# Designing a minibinder against CadC

Our target is CadC, the cadmium resistance transcriptional regulatory protein of Alkalihalophilus pseudofirmus.

Target sequence: MNKKDTCEIFCYDEEKVNRIQGDLKTIDIVSVAQMLKAIADENRAKITYALCQDEELCVCDIANIIGITVANASHHLRTLHKQGIVRYRKEGKLAFYSLDDEHIRQIMMIVLEHKKEVNVNV

Starting minibinder: SGASAAEQEAEDREVARSLREEIRELLEEARGDDRAEARRLLAEIEEALADPNFSSERLARLDRPYDQLYYELRSQ

Co-folded model of the target and the binder:
Amino acid sequence: MNKKDTCEIFCYDEEKVNRIQGDLKTIDIVSVAQMLKAIADENRAKITYALCQDEELCVCDIANIIGITVANASHHLRTLHKQGIVRYRKEGKLAFYSLDDEHIRQIMMIVLEHKKEVNVNV
Amino acid sequence: SGASAAEQEAEDREVARSLREEIRELLEEARGDDRAEARRLLAEIEEALADPNFSSERLARLDRPYDQLYYELRSQ
């Protein structure tokens, strides 16, 4: 938090600043930021969107949908898994991924709605 | 397309650096055969990163063994 500018010992609303500073110490904002950074990558956003459309996809199908290698898809999926965005199920030698819960789908849908002219770049 | 090849190598190198850090974290938890496997993977990824001619194929060969180790240790 910037304490002051160089002109004065200014804190427009000291009580509000102190309260919010205190709240930031108790909320794990760093984890929230890390989760959002995990979705912000272009390929990981595509993966997350694909999982919004289907219940479950194996890693090979995800790689084909996104147009990346299986190794890159696996890496992205582990990144998403570490941040609680996807969950994993093993069936034999195949790994299947799905969204961890409905809140992730809701986040994606809200972001898409906010962008309005989503779009299609032609 | 040289730009495409150079961009792919740079991306794979960043993936490899991230993987190295993940393996280091797993080493703090891993025991027995899992720890030995994590050390082997760590040595391999460090060799790949030290090579000025970074190989995407080397990274691809590390993916499945690491994936198996990661989910083994994280599935509780």
């Amino acid at each position: 938090m910037n304490k002051k500018d160089t002109c004065e010992i200014f804190c427009y609303d000291e009580e509000k600043v102190n309260r919010i500073q205190g709240d930031l110490k108790t909320i794990d904002i760093v984890s929230v930021a890390q989760m959002l950074k995990a979705i912000a990558d272009e390929n990981r956003a595509k993966i997350t969107y694909a999982l919004c459309q289907d219940e479950e996809l194996c890693v090979c199908d995800i790689a084909n949908i996104i147009g990346i290698t299986v190794a890159n898809a696996s890496h992205h999926l582990r990144t998403l898994h570490k941040q609680g965005i996807v969950r994993y199920r093993k069936e034999g030698k195949l790994a299947f991924y799905s969204l961890d819960d409905e809140h992730i789908r809701q986040i994606m849908m809200i972001v898409l709605e906010h962008k309005k002219e989503v779009n299609v770049n032609v | 397309s040289g730009a495409s090849a150079a961009e792919q190598e740079a991306e794979d190198r960043e993936v490899a650096r991230s993987l190295r850090e993940e393996i280091r974290e797993l080493l703090e938890e891993a025991r027995g055969d899992d720890r030995a496997e994590a050390r082997r993977l760590l040595a391999e990824i460090e060799e790949a990163l030290a090579d000025p001619n970074f190989s995407s194929e080397r990274l691809a060969r590390l993916d499945r063994p690491y994936d198996q180790l990661y989910y083994e240790l994280r599935s509780q």

Every structure and every change in binding here is a prediction, and none has been measured.

## Trial 1: E22Y+Y70Q

We begin with a tyrosine for a glutamate in the binder's first helix, and a glutamine for a tyrosine in its third. The starting design has no reliable placement on CadC, so we can't say what the old residues touch. The pair tends to leave predicted binding just as poor. There is still no trustworthy complex, and we keep the starting design.

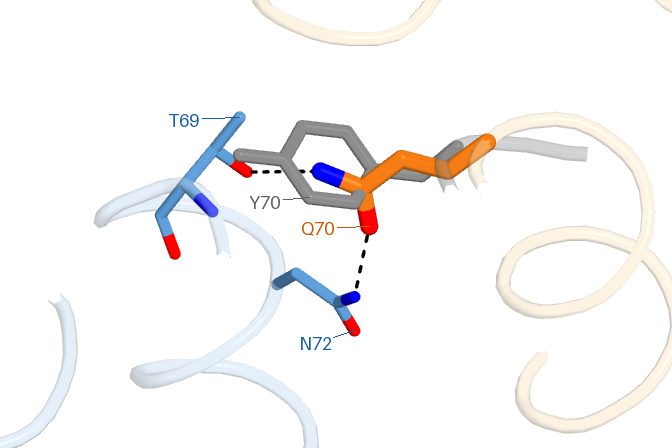
Y70Q near target T69 and N72, with the old binder laid onto the new pose; the old side chain is gray, the new one orange and target residues blue. The close-ups each come from a single predicted structure, whose polar contacts are dashed; some don't hold up in repeat predictions, and the text doesn't count them.

## Trial 2: Q8D+Y70D+Y71M

Next, aspartates enter helices 1 and 3, and binder Y71 becomes a flexible methionine. Again we have no earlier contacts to go on. The prediction shows no change from the starting design. The binder still finds no definite position, so nothing is carried forward.

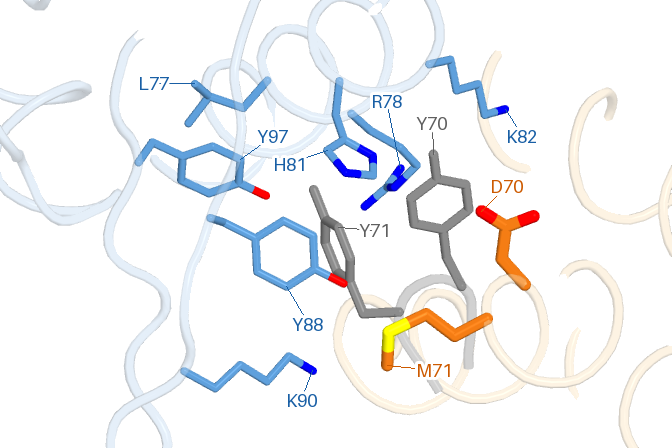
Y70D+Y71M with target residues including R78, H81, Y88 and Y97.

## Trial 3: Y71M

Now take the methionine alone, replacing a helix 3 ring with no established partner. Computed affinity stays at its poor starting level. By itself, this mutation doesn't settle the binder on CadC, and we set it aside.

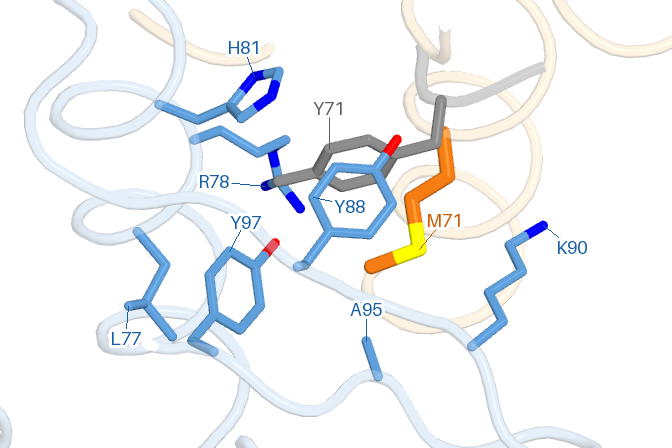
Y71M with target residues including Y88, K90, A95 and Y97.

## Trial 4: D67Q+Y71M

Here the same methionine comes with a glutamine one turn earlier, replacing an aspartate whose contacts are also unknown. With both in place, the binder is predicted to bind better, and this becomes the best design so far.

We now have an interface to read. Binder Q67 hydrogen bonds to target R78 and Y97, while binder M71 rests against target Y88 and A95. Only D67Q separates this from trial 3, so it makes the difference, at least when methionine is present. Glutamine reaches farther than aspartate and can both donate and accept hydrogen bonds, which probably suits these partners.

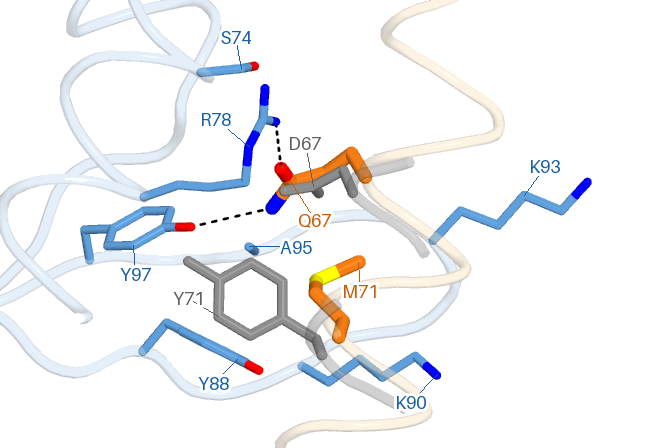
D67Q+Y71M with target residues including R78, Y88, A95 and Y97.

## Trial 5: Q8S+Q68E

Binder Q8, in helix 1, only grazes target T69. Binder Q68, in helix 3, lies against target K93 and hydrogen bonds to its backbone. Consider shortening the first and charging the second, which tends to leave predicted binding alone.

Binder S8 has no lasting partner, and E68 trades the backbone bond for a salt bridge to the same lysine, perhaps an even exchange. We keep the trial 4 design.

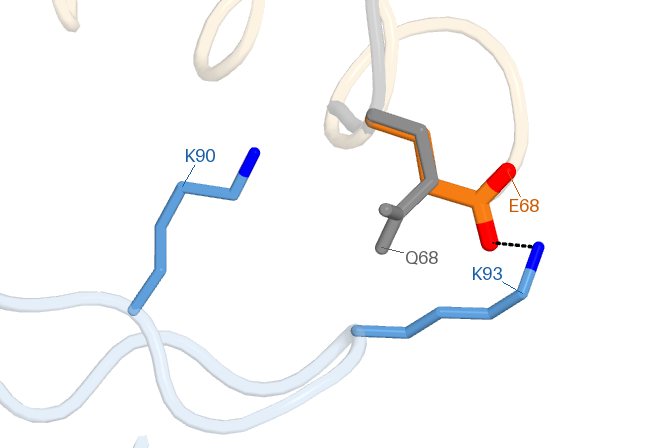
Q68E beside target K90 and K93.

## Trial 6: N53E+Q68E

The glutamine that meets target K93 changes again, this time with binder N53, a loop residue without a regular partner. Modelled binding shows no real change from the best design so far. Binder E53 stays unengaged, and E68 repeats its salt bridge. An exposed ion pair competes with water, which may be why it adds so little. Neither mutation is kept.

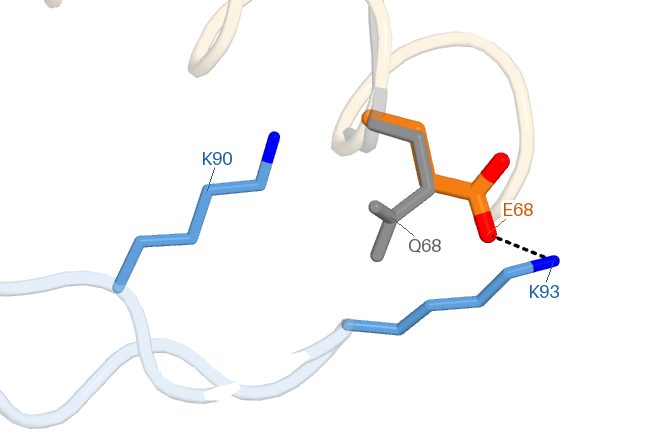
Q68E with target K90 and K93 drawn.

## Trial 7: E22D

Binder E22, in helix 1, hydrogen bonds to target H75, lies along R78, and forms salt bridges with R78 and K82. What if we keep the charge and remove one methylene? Predicted affinity declines from the best design so far, and the binder's placement becomes uncertain. Charge alone seems insufficient: the carboxylate probably needs glutamate's reach. We keep E22.

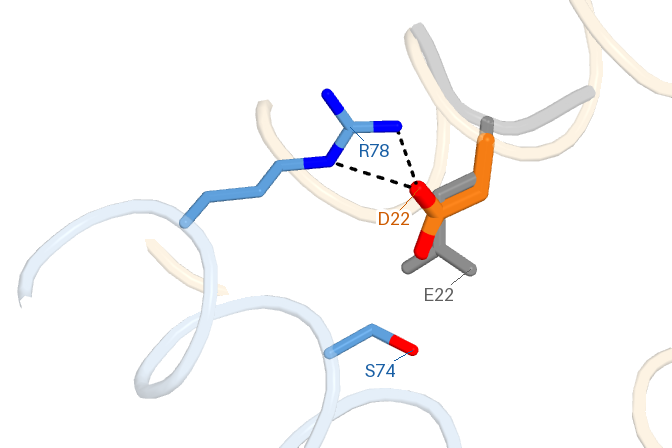
E22D near target S74 and R78, with the old binder laid onto the new pose.

## Trial 8: E11Y+D12N+Y70Q

In helix 1, binder E11 hydrogen bonds to target N72, and binder D12 brushes target T69. In helix 3, binder Y70 leans on target R78 and H81 and hydrogen bonds to that histidine. With all three replaced, the binder is expected to bind far worse.

No dependable complex remains, and we drop the set. Losing the ring's broad surface or the bond to target N72 could each be costly, but we can't separate them.

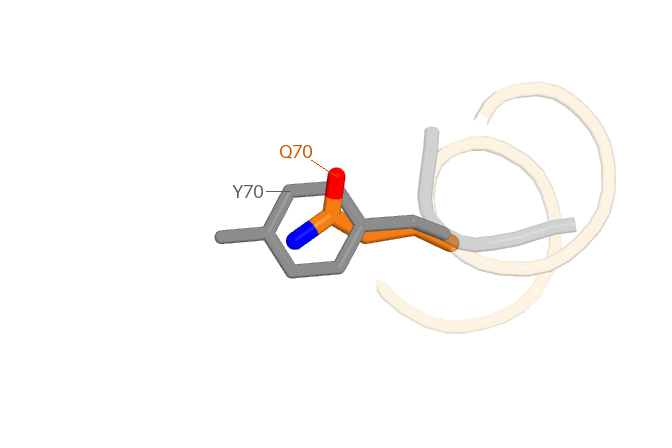
Y70Q, with the old binder laid onto the new pose and no target residue near enough to draw.

## Trial 9: E22S+D63L+M71V

Binder D63, in helix 3, touches target A71, hydrogen bonds to target S74 and, like binder E22, pairs with target R78. Binder M71 covers target Y88 and A95. Consider removing both acids and shortening the methionine, which greatly worsens predicted binding.

The binder loses its defined position. Taking both negative partners from target R78 is a likely cause, though valine's short reach may contribute. We keep none of these.

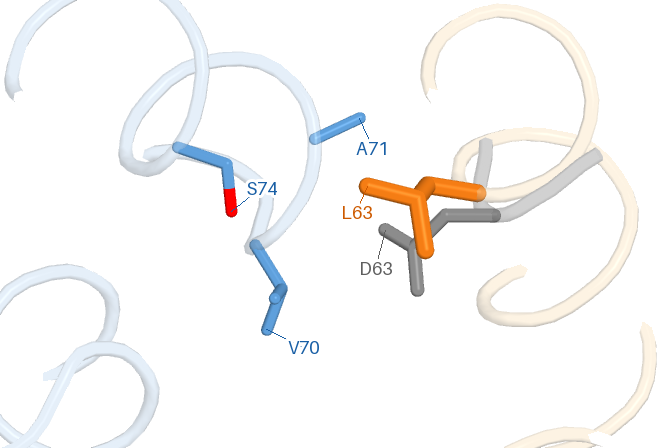
D63L near target V70, A71 and S74, with the old binder laid onto the new pose.

## Trial 10: S75A

At the end of helix 3, binder S75 makes only glancing contact with target Y88. Removing its hydroxyl brings essentially no predicted change from the best design so far. The alanine skims target Y88 and K90, while a few contacts come and go elsewhere. The hydroxyl appears dispensable, but with nothing gained, serine stays.

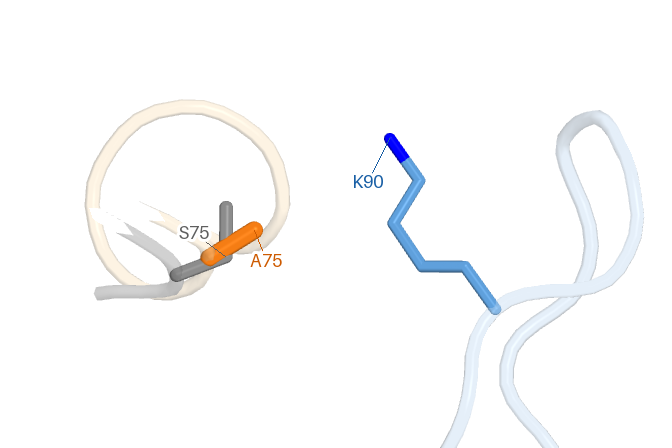
S75A beside target K90.

## Trial 11: S18Y+M71Y

Now we introduce two tyrosines. One replaces binder S18, which lightly touches target H75 from helix 1, and the other replaces the methionine against target Y88 and A95. Computed affinity falls steeply, and no convincing pose survives. Either ring may be too bulky for its site. This hints that M71 matters alongside Q67 in the binder, but S18Y prevents a clean test. Both mutations are discarded.

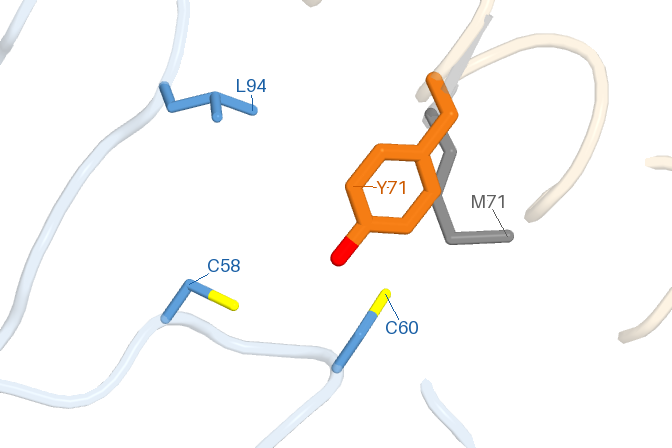
M71Y near target C58, C60 and L94, with the old binder laid onto the new pose.

## Trial 12: A50R+Q68E+R74D

Binder A50, in helix 2, has no consistent contact, and binder Q68 bonds to the backbone of target K93. Binder R74, late in helix 3, just reaches target H81 and Y88. With these three mutations in place, the binder is predicted to bind far better, and we carry all three forward.

Binder D74 hydrogen bonds to target Y88, binder R50 has no steady partner, and binder E68 only grazes target K93. Binder S18 and M71 also settle against target H75 and K90, respectively. R74D is the tempting explanation, since Q68E does little in trials 5 and 6 and an acid should suit this basic surface. Still, no variant isolates it.

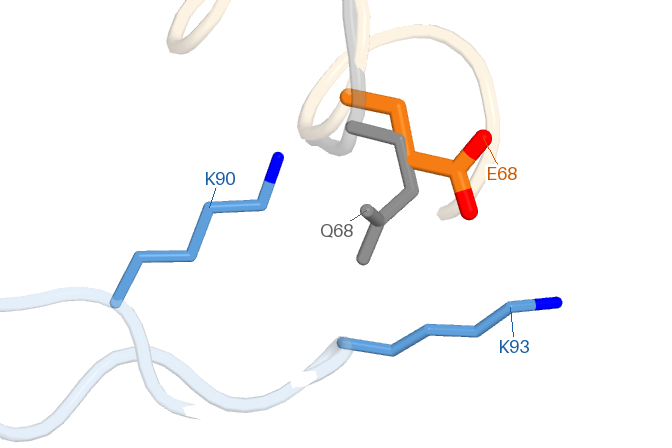
Q68E shown with target K90 and K93.

## Trial 13: V15I+E68Q

We enlarge binder V15, which sits against target N72 from helix 1, and return binder E68, at the edge of target K93, to glutamine. This tends to leave modelled binding alone.

The isoleucine touches both target N72 and H75, and the glutamine recovers its backbone bond to target K93. So extra contacts needn't mean a better design, and Q68E looks still less likely to explain trial 12. That design remains our reference.

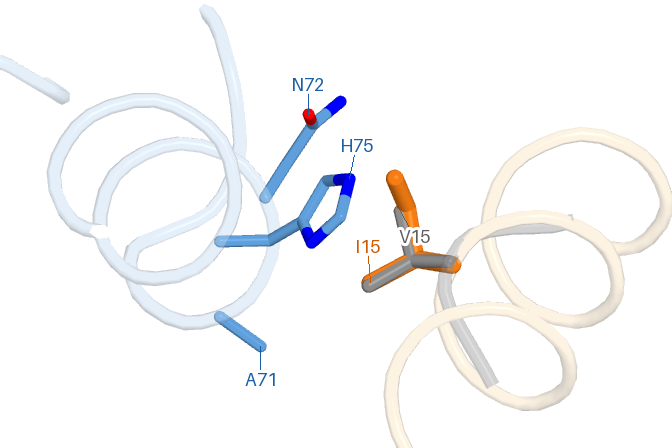
V15I with target A71, N72 and H75.

## Trial 14: A3K

Binder A3 lies in the loop before helix 1, with no stable target contact. A lysine here gives a slight predicted improvement on the best design so far, and we keep it.

The lysine merely brushes target G67, while binder E22 and E68 gain packing against target R78 and K93, respectively. These small shifts don't clearly explain the gain.

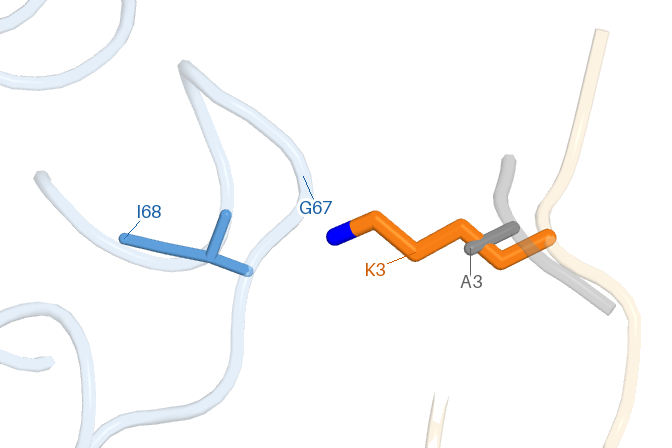
A3K near target G67 and I68.

## Trial 15: L19Q+E22S+Y66Q

All three binder residues meet target R78: L19 faintly from helix 1, E22 through a salt bridge, and Y66 by packing from helix 3. Predicted affinity declines sharply from the best design so far, so we drop the set.

This time we can still read the complex. Binder Q19 rests on target H75, and binder Q66 hydrogen bonds to target R78. But binder S22 hardly reaches target H75, and that position's salt bridges are gone. The new neutral contacts probably can't replace the lost charge pairing and aromatic packing.

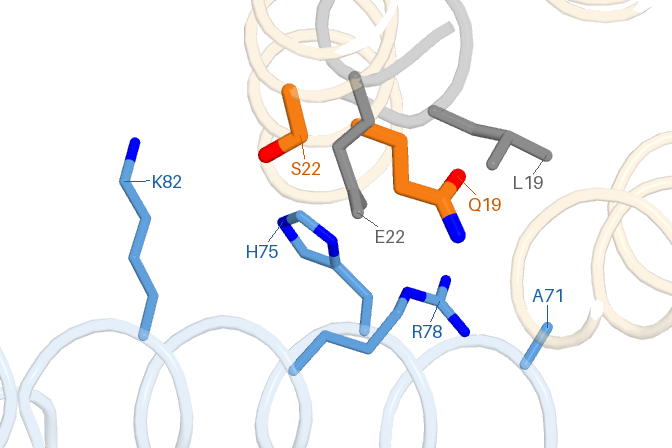
L19Q+E22S with target A71, H75, R78 and K82.

## Trial 16: K3T+D63V+D74H

Binder K3 skims target G67, binder D63 engages target A71, S74 and R78, and binder D74 bonds to target Y88. With all three exchanged, the binder is expected to bind far worse, and it has no reliable pose. Valine can make neither of the polar interactions of binder D63, making it a reasonable suspect, though the other mutations may share the blame. None is kept.

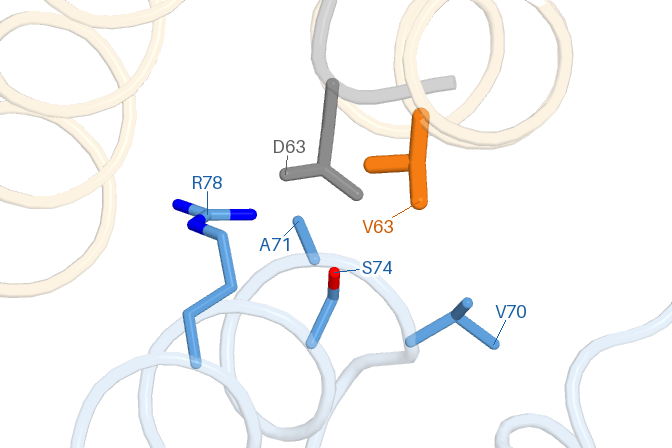
D63V with target V70, A71, S74 and R78.

## Trial 17: E22W+D63E

We return to the two binder acids that pair with target R78, making one a tryptophan and lengthening the other. The prediction is a large regression from the best design so far, with no clear binding position. Tryptophan adds bulk and removes a charge, which may be enough to explain it. We discard the pair without learning whether D63E alone is tolerated.

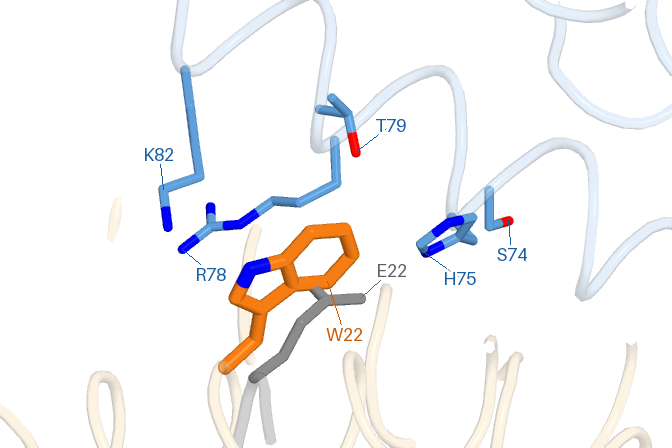
E22W with target residues including H75, R78 and K82.

## Trial 18: E68D+D74K

Here we shorten binder E68, now salt bridged to target K93, and reverse the charge of binder D74, the partner of target Y88. Computed affinity drops a long way, and the pose becomes uncertain. A lysine may be repelled by this basic surface, which would fit trial 12, where an arginine leaves the same position. Both trials mix mutations, so this remains an inference. We keep neither.

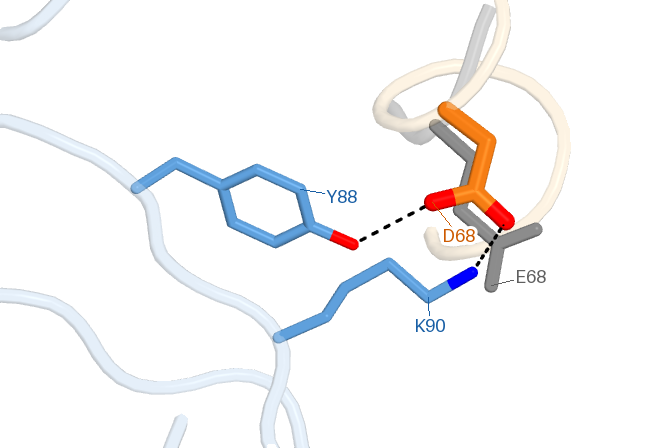
E68D near target Y88 and K90, with the old binder laid onto the new pose.

## Trial 19: E22Y

Binder E22 still holds target H75, R78 and K82. Consider a tyrosine in its place, which greatly worsens predicted binding and leaves no credible pose. Here the loss belongs to a single mutation. Tyrosine can pack and hydrogen bond, but it lacks the negative charge. Together with E22D, this suggests that the site needs both charge and length, and glutamate stays.

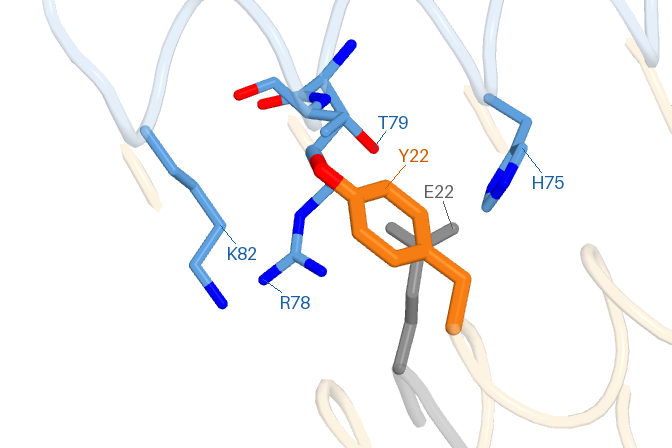
E22Y with target H75, R78, T79 and K82.

## What CadC wants from a binder

The best design overall comes from trial 14 and carries A3K+A50R+D67Q+Q68E+Y71M+R74D. It is predicted to bind far better than the start, with moderate confidence in its modelled interface.

Final sequence: SGKSAAEQEAEDREVARSLREEIRELLEEARGDDRAEARRLLAEIEEALRDPNFSSERLARLDRPYQELYMELDSQ

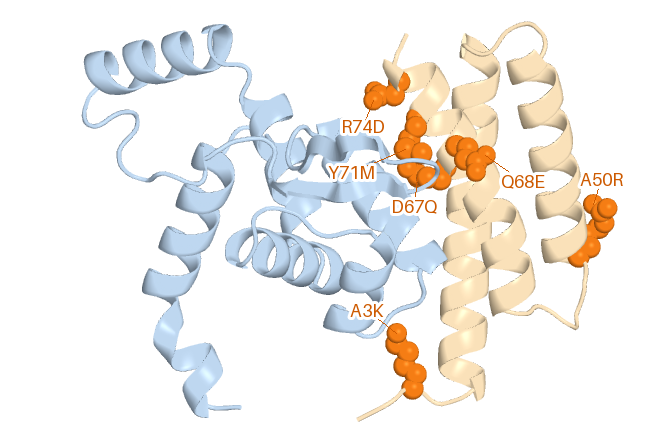
The whole final complex, with the target pale blue, the binder pale orange and side chains that differ from the start as orange spheres.

The predictions favor a binder that surrounds target R78 using helices 1 and 3. Binder E22 and D63 supply negative charge, Y66 and Y70 supply aromatic packing, and Q67 links that arginine to target Y97. The evidence is cleanest for glutamate at binder position 22 and glutamine at 67. Support for the others comes from contacts and combined mutations.

Farther along helix 3, the predictions favor a flexible methionine at 71 and an aspartate at 74, both meeting target Y88. Binder E11, V15, S18 and L59 complete the interface around target A71, N72 and H75. There seems to be room for valine or isoleucine at binder position 15, glutamine or glutamate at 68, and serine or alanine at 75.

Above all, the predictions argue against shortening or neutralizing binder E22. More tentatively, they disfavor hydrophobic residues at 63, a positive charge at 74, tyrosines at 18 and 71 together, and giving up the rings at 66 and 70.